# Mutations in a minibinder against cytochrome c oxidase subunit 6B1

The target was mammalian cytochrome c oxidase subunit 6B1, a small subunit of the last enzyme in the mitochondrial respiratory chain. Its binding site comprised helical residues (M5, E6, K8, I9, Q26, T27, S63, L64, T67, S68, W69 and W73) and loop residues (Y12, T14, N25 and P66) of this sequence:

Target: MAEDMETKIKNYKTAPFDSRFPNQNQTRNCWQNYLDFHRCQKAMTAKGGDISVCEWYQRVYQSLCPTSWVTDWDEQRAEGTFPGKI

The starting design, a 91-residue minibinder, faced the site with its strands, a loop and its second helix.

Starting design: PLYRVSLEEVRRRAERLARLLEREGGFRVRISFYDGQVIFRLRDGDDEVALVINEVDDDEVDVALFADGVTMERFDRYFDAAKALFERAIQ

This is the structural model for those sequences.
Amino acid sequence: MAEDMETKIKNYKTAPFDSRFPNQNQTRNCWQNYLDFHRCQKAMTAKGGDISVCEWYQRVYQSLCPTSWVTDWDEQRAEGTFPGKI
Amino acid sequence: PLYRVSLEEVRRRAERLARLLEREGGFRVRISFYDGQVIFRLRDGDDEVALVINEVDDDEVDVALFADGVTMERFDRYFDAAKALFERAIQ
């Protein structure tokens, strides 16, 4: 179940510094962690690796991304219309 | 993003930031004060977002925006505006 906004605010942890986002743009950070999670899952699944190593990316994007964006992106991935390259 | 300012200083300037958010940002603003956190709840029409200031160290806070049901373009606009006004408020 996706967390509501109030729960996200209460549980929010500052992410470690990420040199890809030196100005800490949340939208780009949200987007990149969503991509990183799914790219990580795909790579680990393909080589039979430990998927739990992807967990940090998931926690970051679930914290930073509005729930409606994630819901839409999940649906787009399932439909084959997702704009990001995974 | 991280700012070198104490949460206590943010609390002292919270009313100034609220006025800037209202007058220049066009938001209706409500402030909530918690241990380790100050939240500015912003309403713009049907959009409701929260500018959250979290203490990460004695002289350092993290500023983040939380929202749902807004487009990426509006989220960016809200965050850019709120961030700029936050920076002015803590000067």
């Amino acid at each position: 179940m996706a967390e509501d906004m109030e729960t996200k605010i209460k549980n929010y942890k500052t992410a470690p510094f990420d040199s890809r986002f030196p100005n800490q743009n949340q939208t780009r950070n949200c987007w990149q962690n969503y991509l990183d999670f799914h790219r990580c899952q795909k790579a680990m699944t393909a080589k039979g690796g430990d998927i739990s190593v992807c967990e940090w990316y998931q926690r970051v994007y679930q914290s930073l991304c509005p729930t409606s964006w994630v819901t839409d992106w999940d649906e787009q991935r399932a439909e084959g219309t997702f704009p990001g390259k995974i | 993003p991280l700012y070198r300012v104490s949460l206590e200083e943010v609390r002292r300037r919270a009313e100034r930031l609220a006025r800037l958010l209202e007058r220049e940002g066009g938001f209706r603003v409500r402030i909530s004060f918690y241990d380790g956190q100050v939240i500015f709840r912003l309403r713009d029409g049907d959009d409701e977002v929260a500018l959250v200031i979290n203490e990460v160290d004695d002289d350092e806070v993290d500023v983040a925006l939380f929202a749902d049901g807004v487009t990426m373009e509006r989220f960016d606009r809200y965050f850019d505006a709120a961030k700029a006004l936050f920076e002015r408020a803590i000067q």

All structures and binding outcomes described here were computed, and none was measured. Each mutant was made from the best design so far, called the baseline, and compared with it.

## R41K and F66W

Swapping in R41K and F66W gave a much weaker predicted binder, with no reliable pose. In the baseline, binder R41 formed a salt bridge with target E6, and F66 packed against target M5, K8, I9 and Y12. Lysine keeps the charge but has a shorter reach, while tryptophan may have been too bulky for that patch. Either could have been responsible.

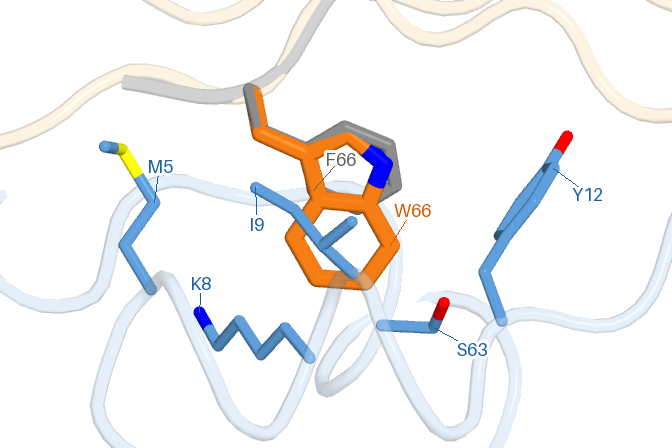
F66W overlaid on the baseline pose near target M5, K8, I9, Y12 and S63, with the old side chain gray, the new one orange and target residues blue. Throughout, dashed lines are the polar contacts of just the one model drawn; the discussion ignores those that don't recur across predictions.

## A64G and D68P

A64G and D68P, applied together, yielded a far looser binder in the model, which could not place it confidently. Binder A64 had packed on target Y12, and D68 had hydrogen-bonded to the backbone of target T67 and S68. Glycine removes the packing methyl group, and proline lacks the carboxylate and constrains the loop, so both plausibly cost binding.

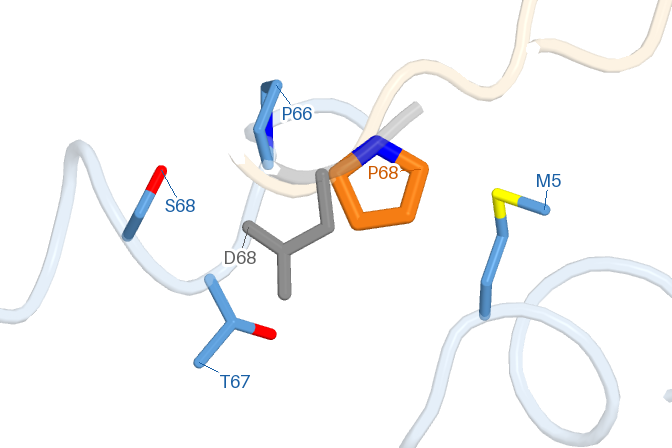
D68P overlaid on the baseline pose near target M5, P66, T67 and S68.

## L65I and K83L

Judged against the baseline, the L65I and K83L mutant had a firmer predicted hold, and it became the new baseline. Binder position 65 kept its backbone hydrogen bond to target Q26, while position 83 lost a marginal contact with target N23. The gains lay elsewhere: binder D68 packed on target P66, and binder D76 and F79 reached target N25. Isoleucine favors strands and may have steadied the binder, although the two mutations were not separated.

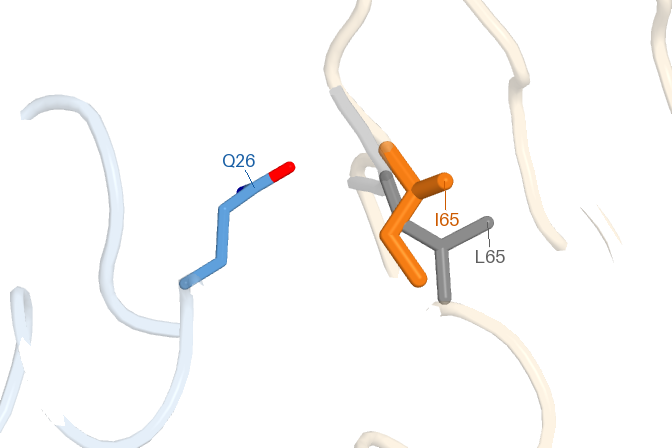
L65I beside target Q26.

## E48G and F66Y

Carrying E48G and F66Y, the binder was expected to be much weaker, and its pose was uncertain. Binder E48 had only grazed target M5, whereas F66 sat against target M5, K8, I9 and Y12. Tyrosine's hydroxyl may have been hard to accommodate there, but a glycine could also have destabilized the strand at position 48.

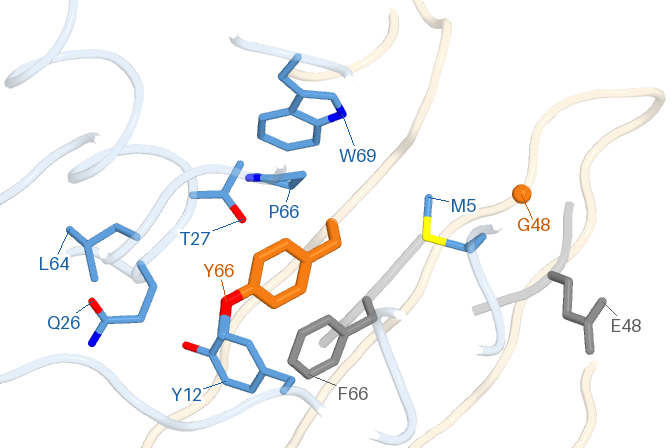
F66Y and E48G with target M5, Y12, Q26, T27, L64, P66 and W69.

## L2M, D68L and F75A

When L2M, D68L and F75A were made, the binder was predicted to bind far worse, with no dependable pose. Binder L2 had made a backbone hydrogen bond to target Q24, a bond that methionine could also form. The other mutations seemed more disruptive: leucine cannot replace the side-chain hydrogen bonds of D68, and alanine removes the ring that F75 laid against target Q26, P66 and W69.

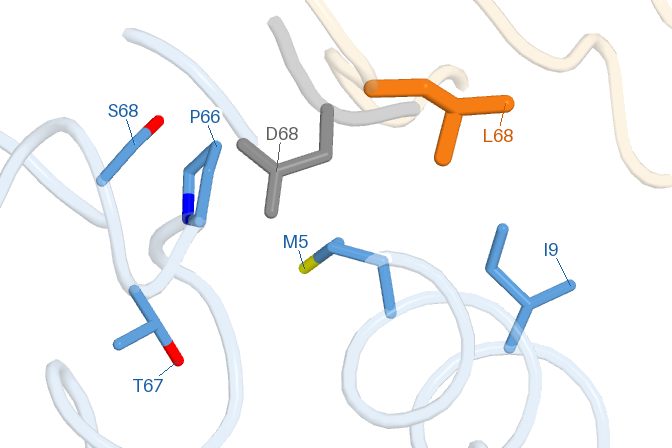
D68L near target M5, I9, P66, T67 and S68.

## F79L

With F79L swapped in, the binder ended up stronger by prediction, and the mutation was carried forward. Phenylalanine at this position in the second helix had packed on target N25 and Q26, whereas leucine packed on Q26 alone. The contacts therefore did not explain the gain, though a smaller, helix-favoring side chain may have fitted more comfortably.

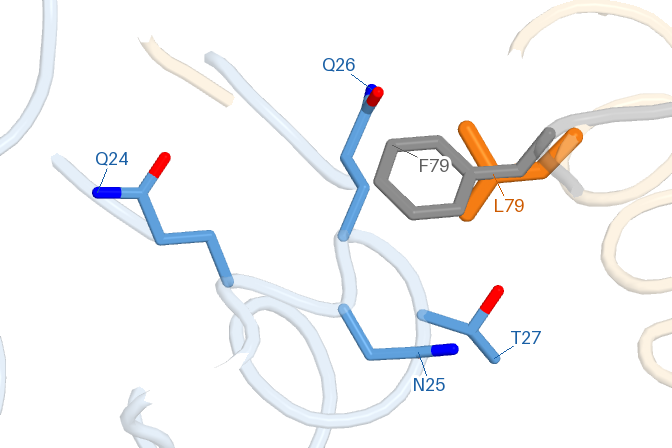
F79L beside target Q24, N25, Q26 and T27.

## L2M

L2M, applied alone, yielded a looser predicted binder and was discarded. Binder L2 now only brushed target T14, and methionine brushed both T14 and Q24. Such faint contacts offered no clear explanation for the loss.

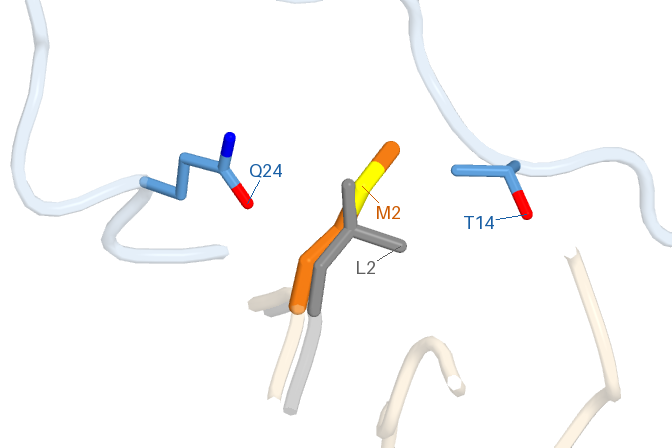
L2M near target T14 and Q24.

## F33D, D47T and A64V

Relative to the baseline, the modelled hold of the F33D, D47T and A64V mutant was firmer, and all three mutations were kept. Binder positions 33 and 47 had no stable contact with the target before or after. Valine at 64 retained alanine's packing on target Y12 and extended it to Q26, while binder N54 also came to pack on Y12. The branched side chain may have filled spare room, but this mutant alone could not assign the credit.

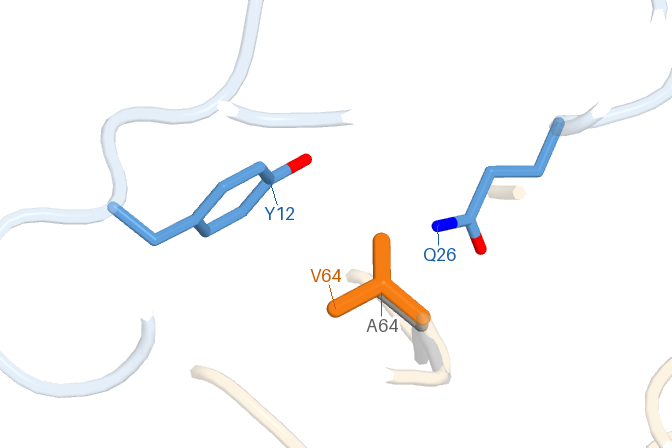
A64V with target Y12 and Q26.

## L2P and E48R

Carrying L2P and E48R, the binder was computed to be far weaker and had no trustworthy pose. Binder L2 and E48 had merely skimmed target T14 and M5, respectively, so lost contacts explained little. Proline may have distorted the first strand, or the charge reversal may have disturbed the binder's own sheet.

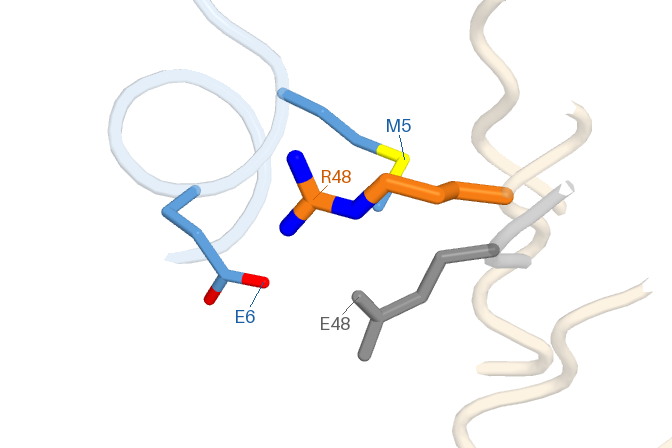
E48R near target M5 and E6.

## D68L and G69L

Once D68L and G69L were made, predicted binding was much worse and the pose unresolved. Binder D68 had packed on target P66 and T67 and hydrogen-bonded to T67 and S68, while G69 lay lightly against S68. Two leucines probably deprived this loop of both its polar anchor and the backbone freedom of glycine.

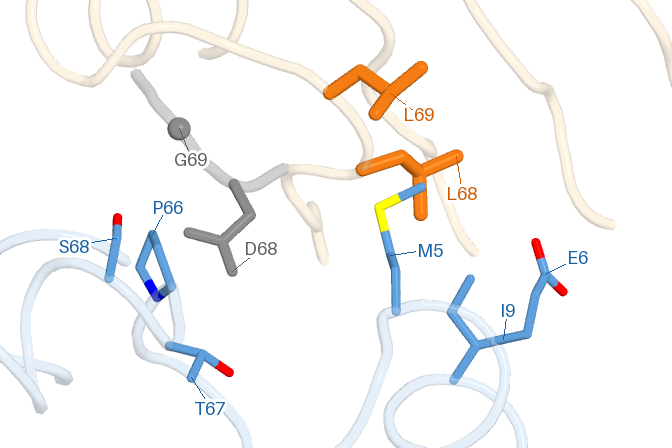
D68L and G69L overlaid on the baseline pose near target M5, E6, I9, P66, T67 and S68.

## L2R, Q37A and I65L

Swapping in L2R, Q37A and I65L left a weaker predicted binder, so the baseline stood. Binder position 2 traded a faint contact with target T14 for one with F17, and position 37 lost its light touch on target I9. Leucine at 65 kept the backbone bond to target Q26, but binder D68 no longer packed on target P66. That contact had arrived with I65, which suggested, without proving, that isoleucine helped position the nearby loop.

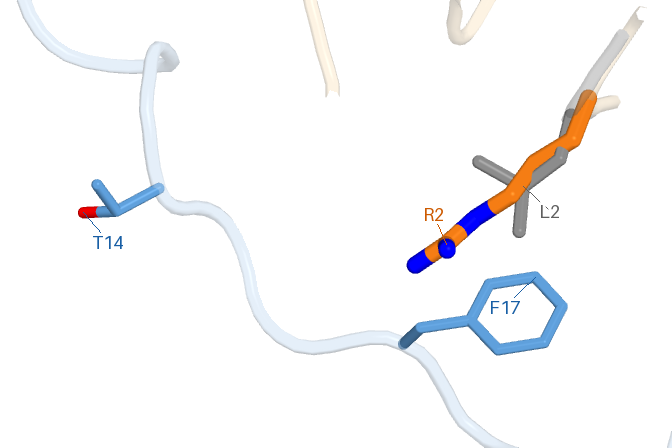
L2R near target T14 and F17.

## L2P and Q37M

Applied together, L2P and Q37M yielded a far looser predicted binder that could not be placed reliably. Binder L2 and Q37 had been peripheral, just reaching target T14 and I9, respectively. Both mutants containing L2P fared very poorly, consistent with proline disrupting the strand, although it was never tested alone.

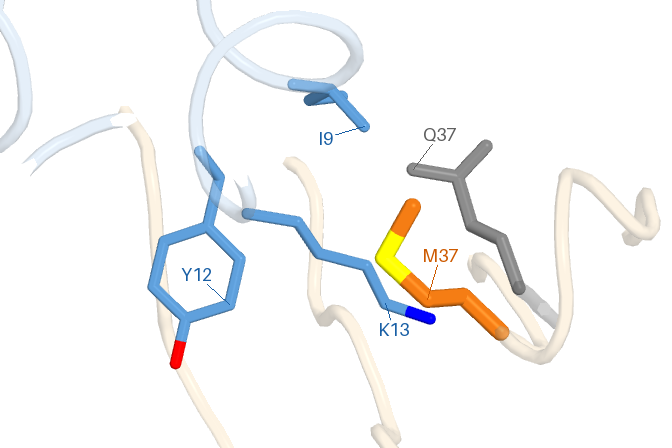
Q37M near target I9, Y12 and K13.

## L79M

Judged against the baseline, the L79M mutant's predicted hold was looser. Binder L79 by now packed on target N25 and Q26, but methionine kept only Q26. Binder D76 also lost its hydrogen bond to N25, and binder E48 lay close to the like-charged target E6. Compact leucine thus seemed to suit this position better than either flexible methionine or bulky phenylalanine.

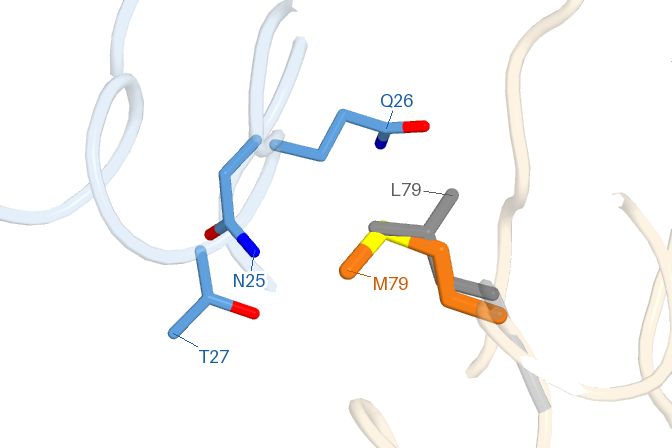
L79M beside target N25, Q26 and T27.

## Q37T, A67L and D76P

Carrying Q37T, A67L and D76P, the binder was expected to be much weaker, and no convincing pose emerged. Binder Q37 had grazed target I9, and A67 had grazed target M5 and P66, where leucine might crowd the interface. Binder D76 had hydrogen-bonded to target N25 and T27. Proline would remove those bonds and could kink the helix, making it a likely but unconfirmed cause.

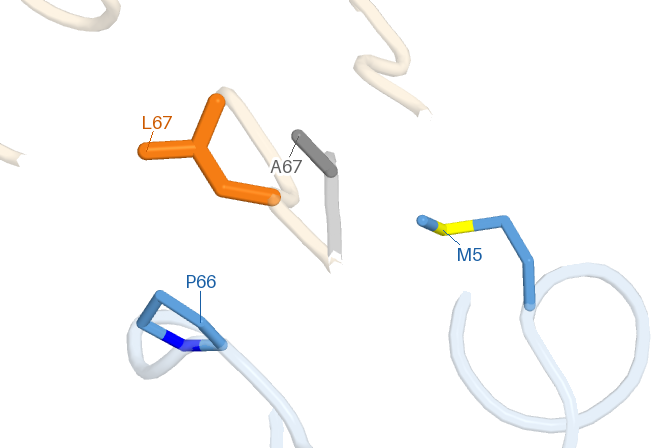
A67L near target M5 and P66.

## V64A

When V64A was made, the binder was predicted to bind far worse. Alanine still packed on target Y12 but no longer reached Q26, and binder D76 and L79 both lost contact with target N25. This single reversion isolated the value of valine in this background, and suggested that its extra bulk helped seat the neighboring helix.

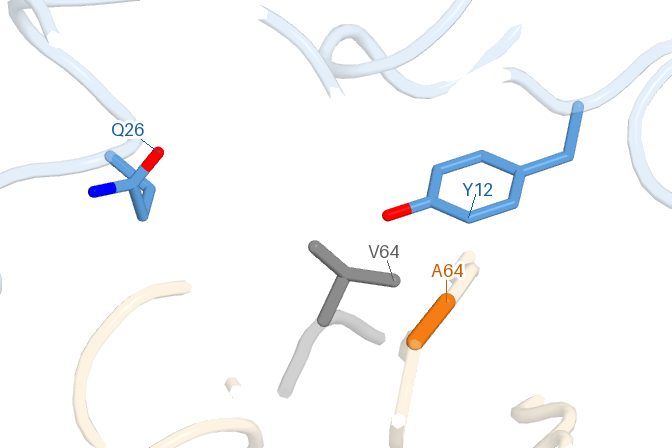
V64A with target Y12 and Q26.

## N54S

With N54S swapped in, the binder ended up much weaker in the model. Binder N54 had packed on target Y12, which the shorter serine scarcely reached. Binder D62 lost its hydrogen bond and packing with target T14, and D76 lost its bond to N25, while binder P1 gained packing on target N23. Asparagine therefore appeared to support contacts well beyond its own.

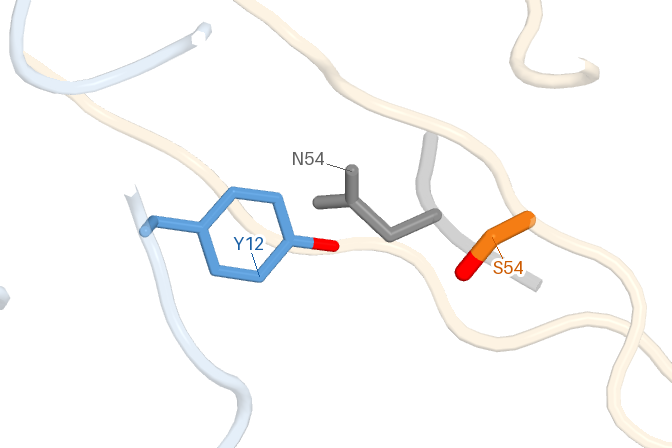
N54S beside target Y12.

## The final design and the target's preferences

The best design carried F33D, D47T, A64V, L65I, F79L and K83L. It was predicted to bind far better than the starting design, with a confidently modelled interface.

Final design: PLYRVSLEEVRRRAERLARLLEREGGFRVRISDYDGQVIFRLRDGDTEVALVINEVDDDEVDVVIFADGVTMERFDRYLDAALALFERAIQ

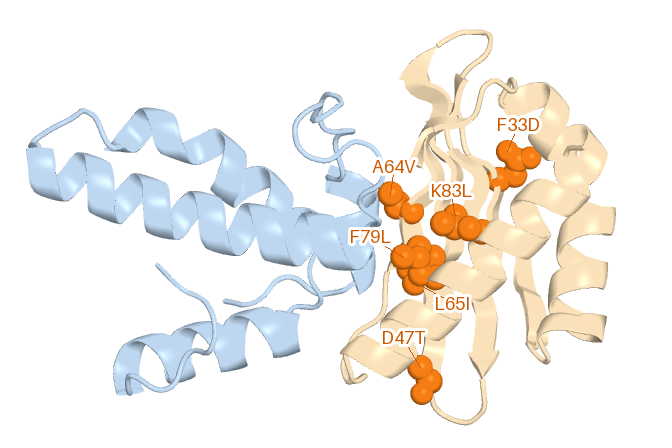
The final complex, with the target pale blue, the binder pale orange and side chains that differ from the start shown as orange spheres.

The predictions favored a largely nonpolar sheet against the target's N-terminal region, with binder F66 on M5, K8, I9 and Y12, I39 and V52 on I9, and V56 on T14. Polar partners bordered it: binder R41 paired with target E6, and D62 hydrogen-bonded to Y12 and T14. Around target Y12, single mutations supported valine over alanine at binder position 64 and asparagine over serine at 54.

Across the rest of the site, the models favored a backbone bond from binder I65 to target Q26, an aspartate at 68 for target T67 and S68, and a backbone bond from V70 to target W69. On the binder's helix, hydrophobic M72 and aromatic F75 packed on target W69, D76 bonded to target N25 and T27, and leucine was preferred at 79.

The predictions argued most directly against shrinking binder residues 54 or 64 and against methionine at 2 or 79. They also disfavored enlarging F66, replacing D68, and placing proline or glycine in the strands or proline in the helix, although those changes were tested only alongside other mutations.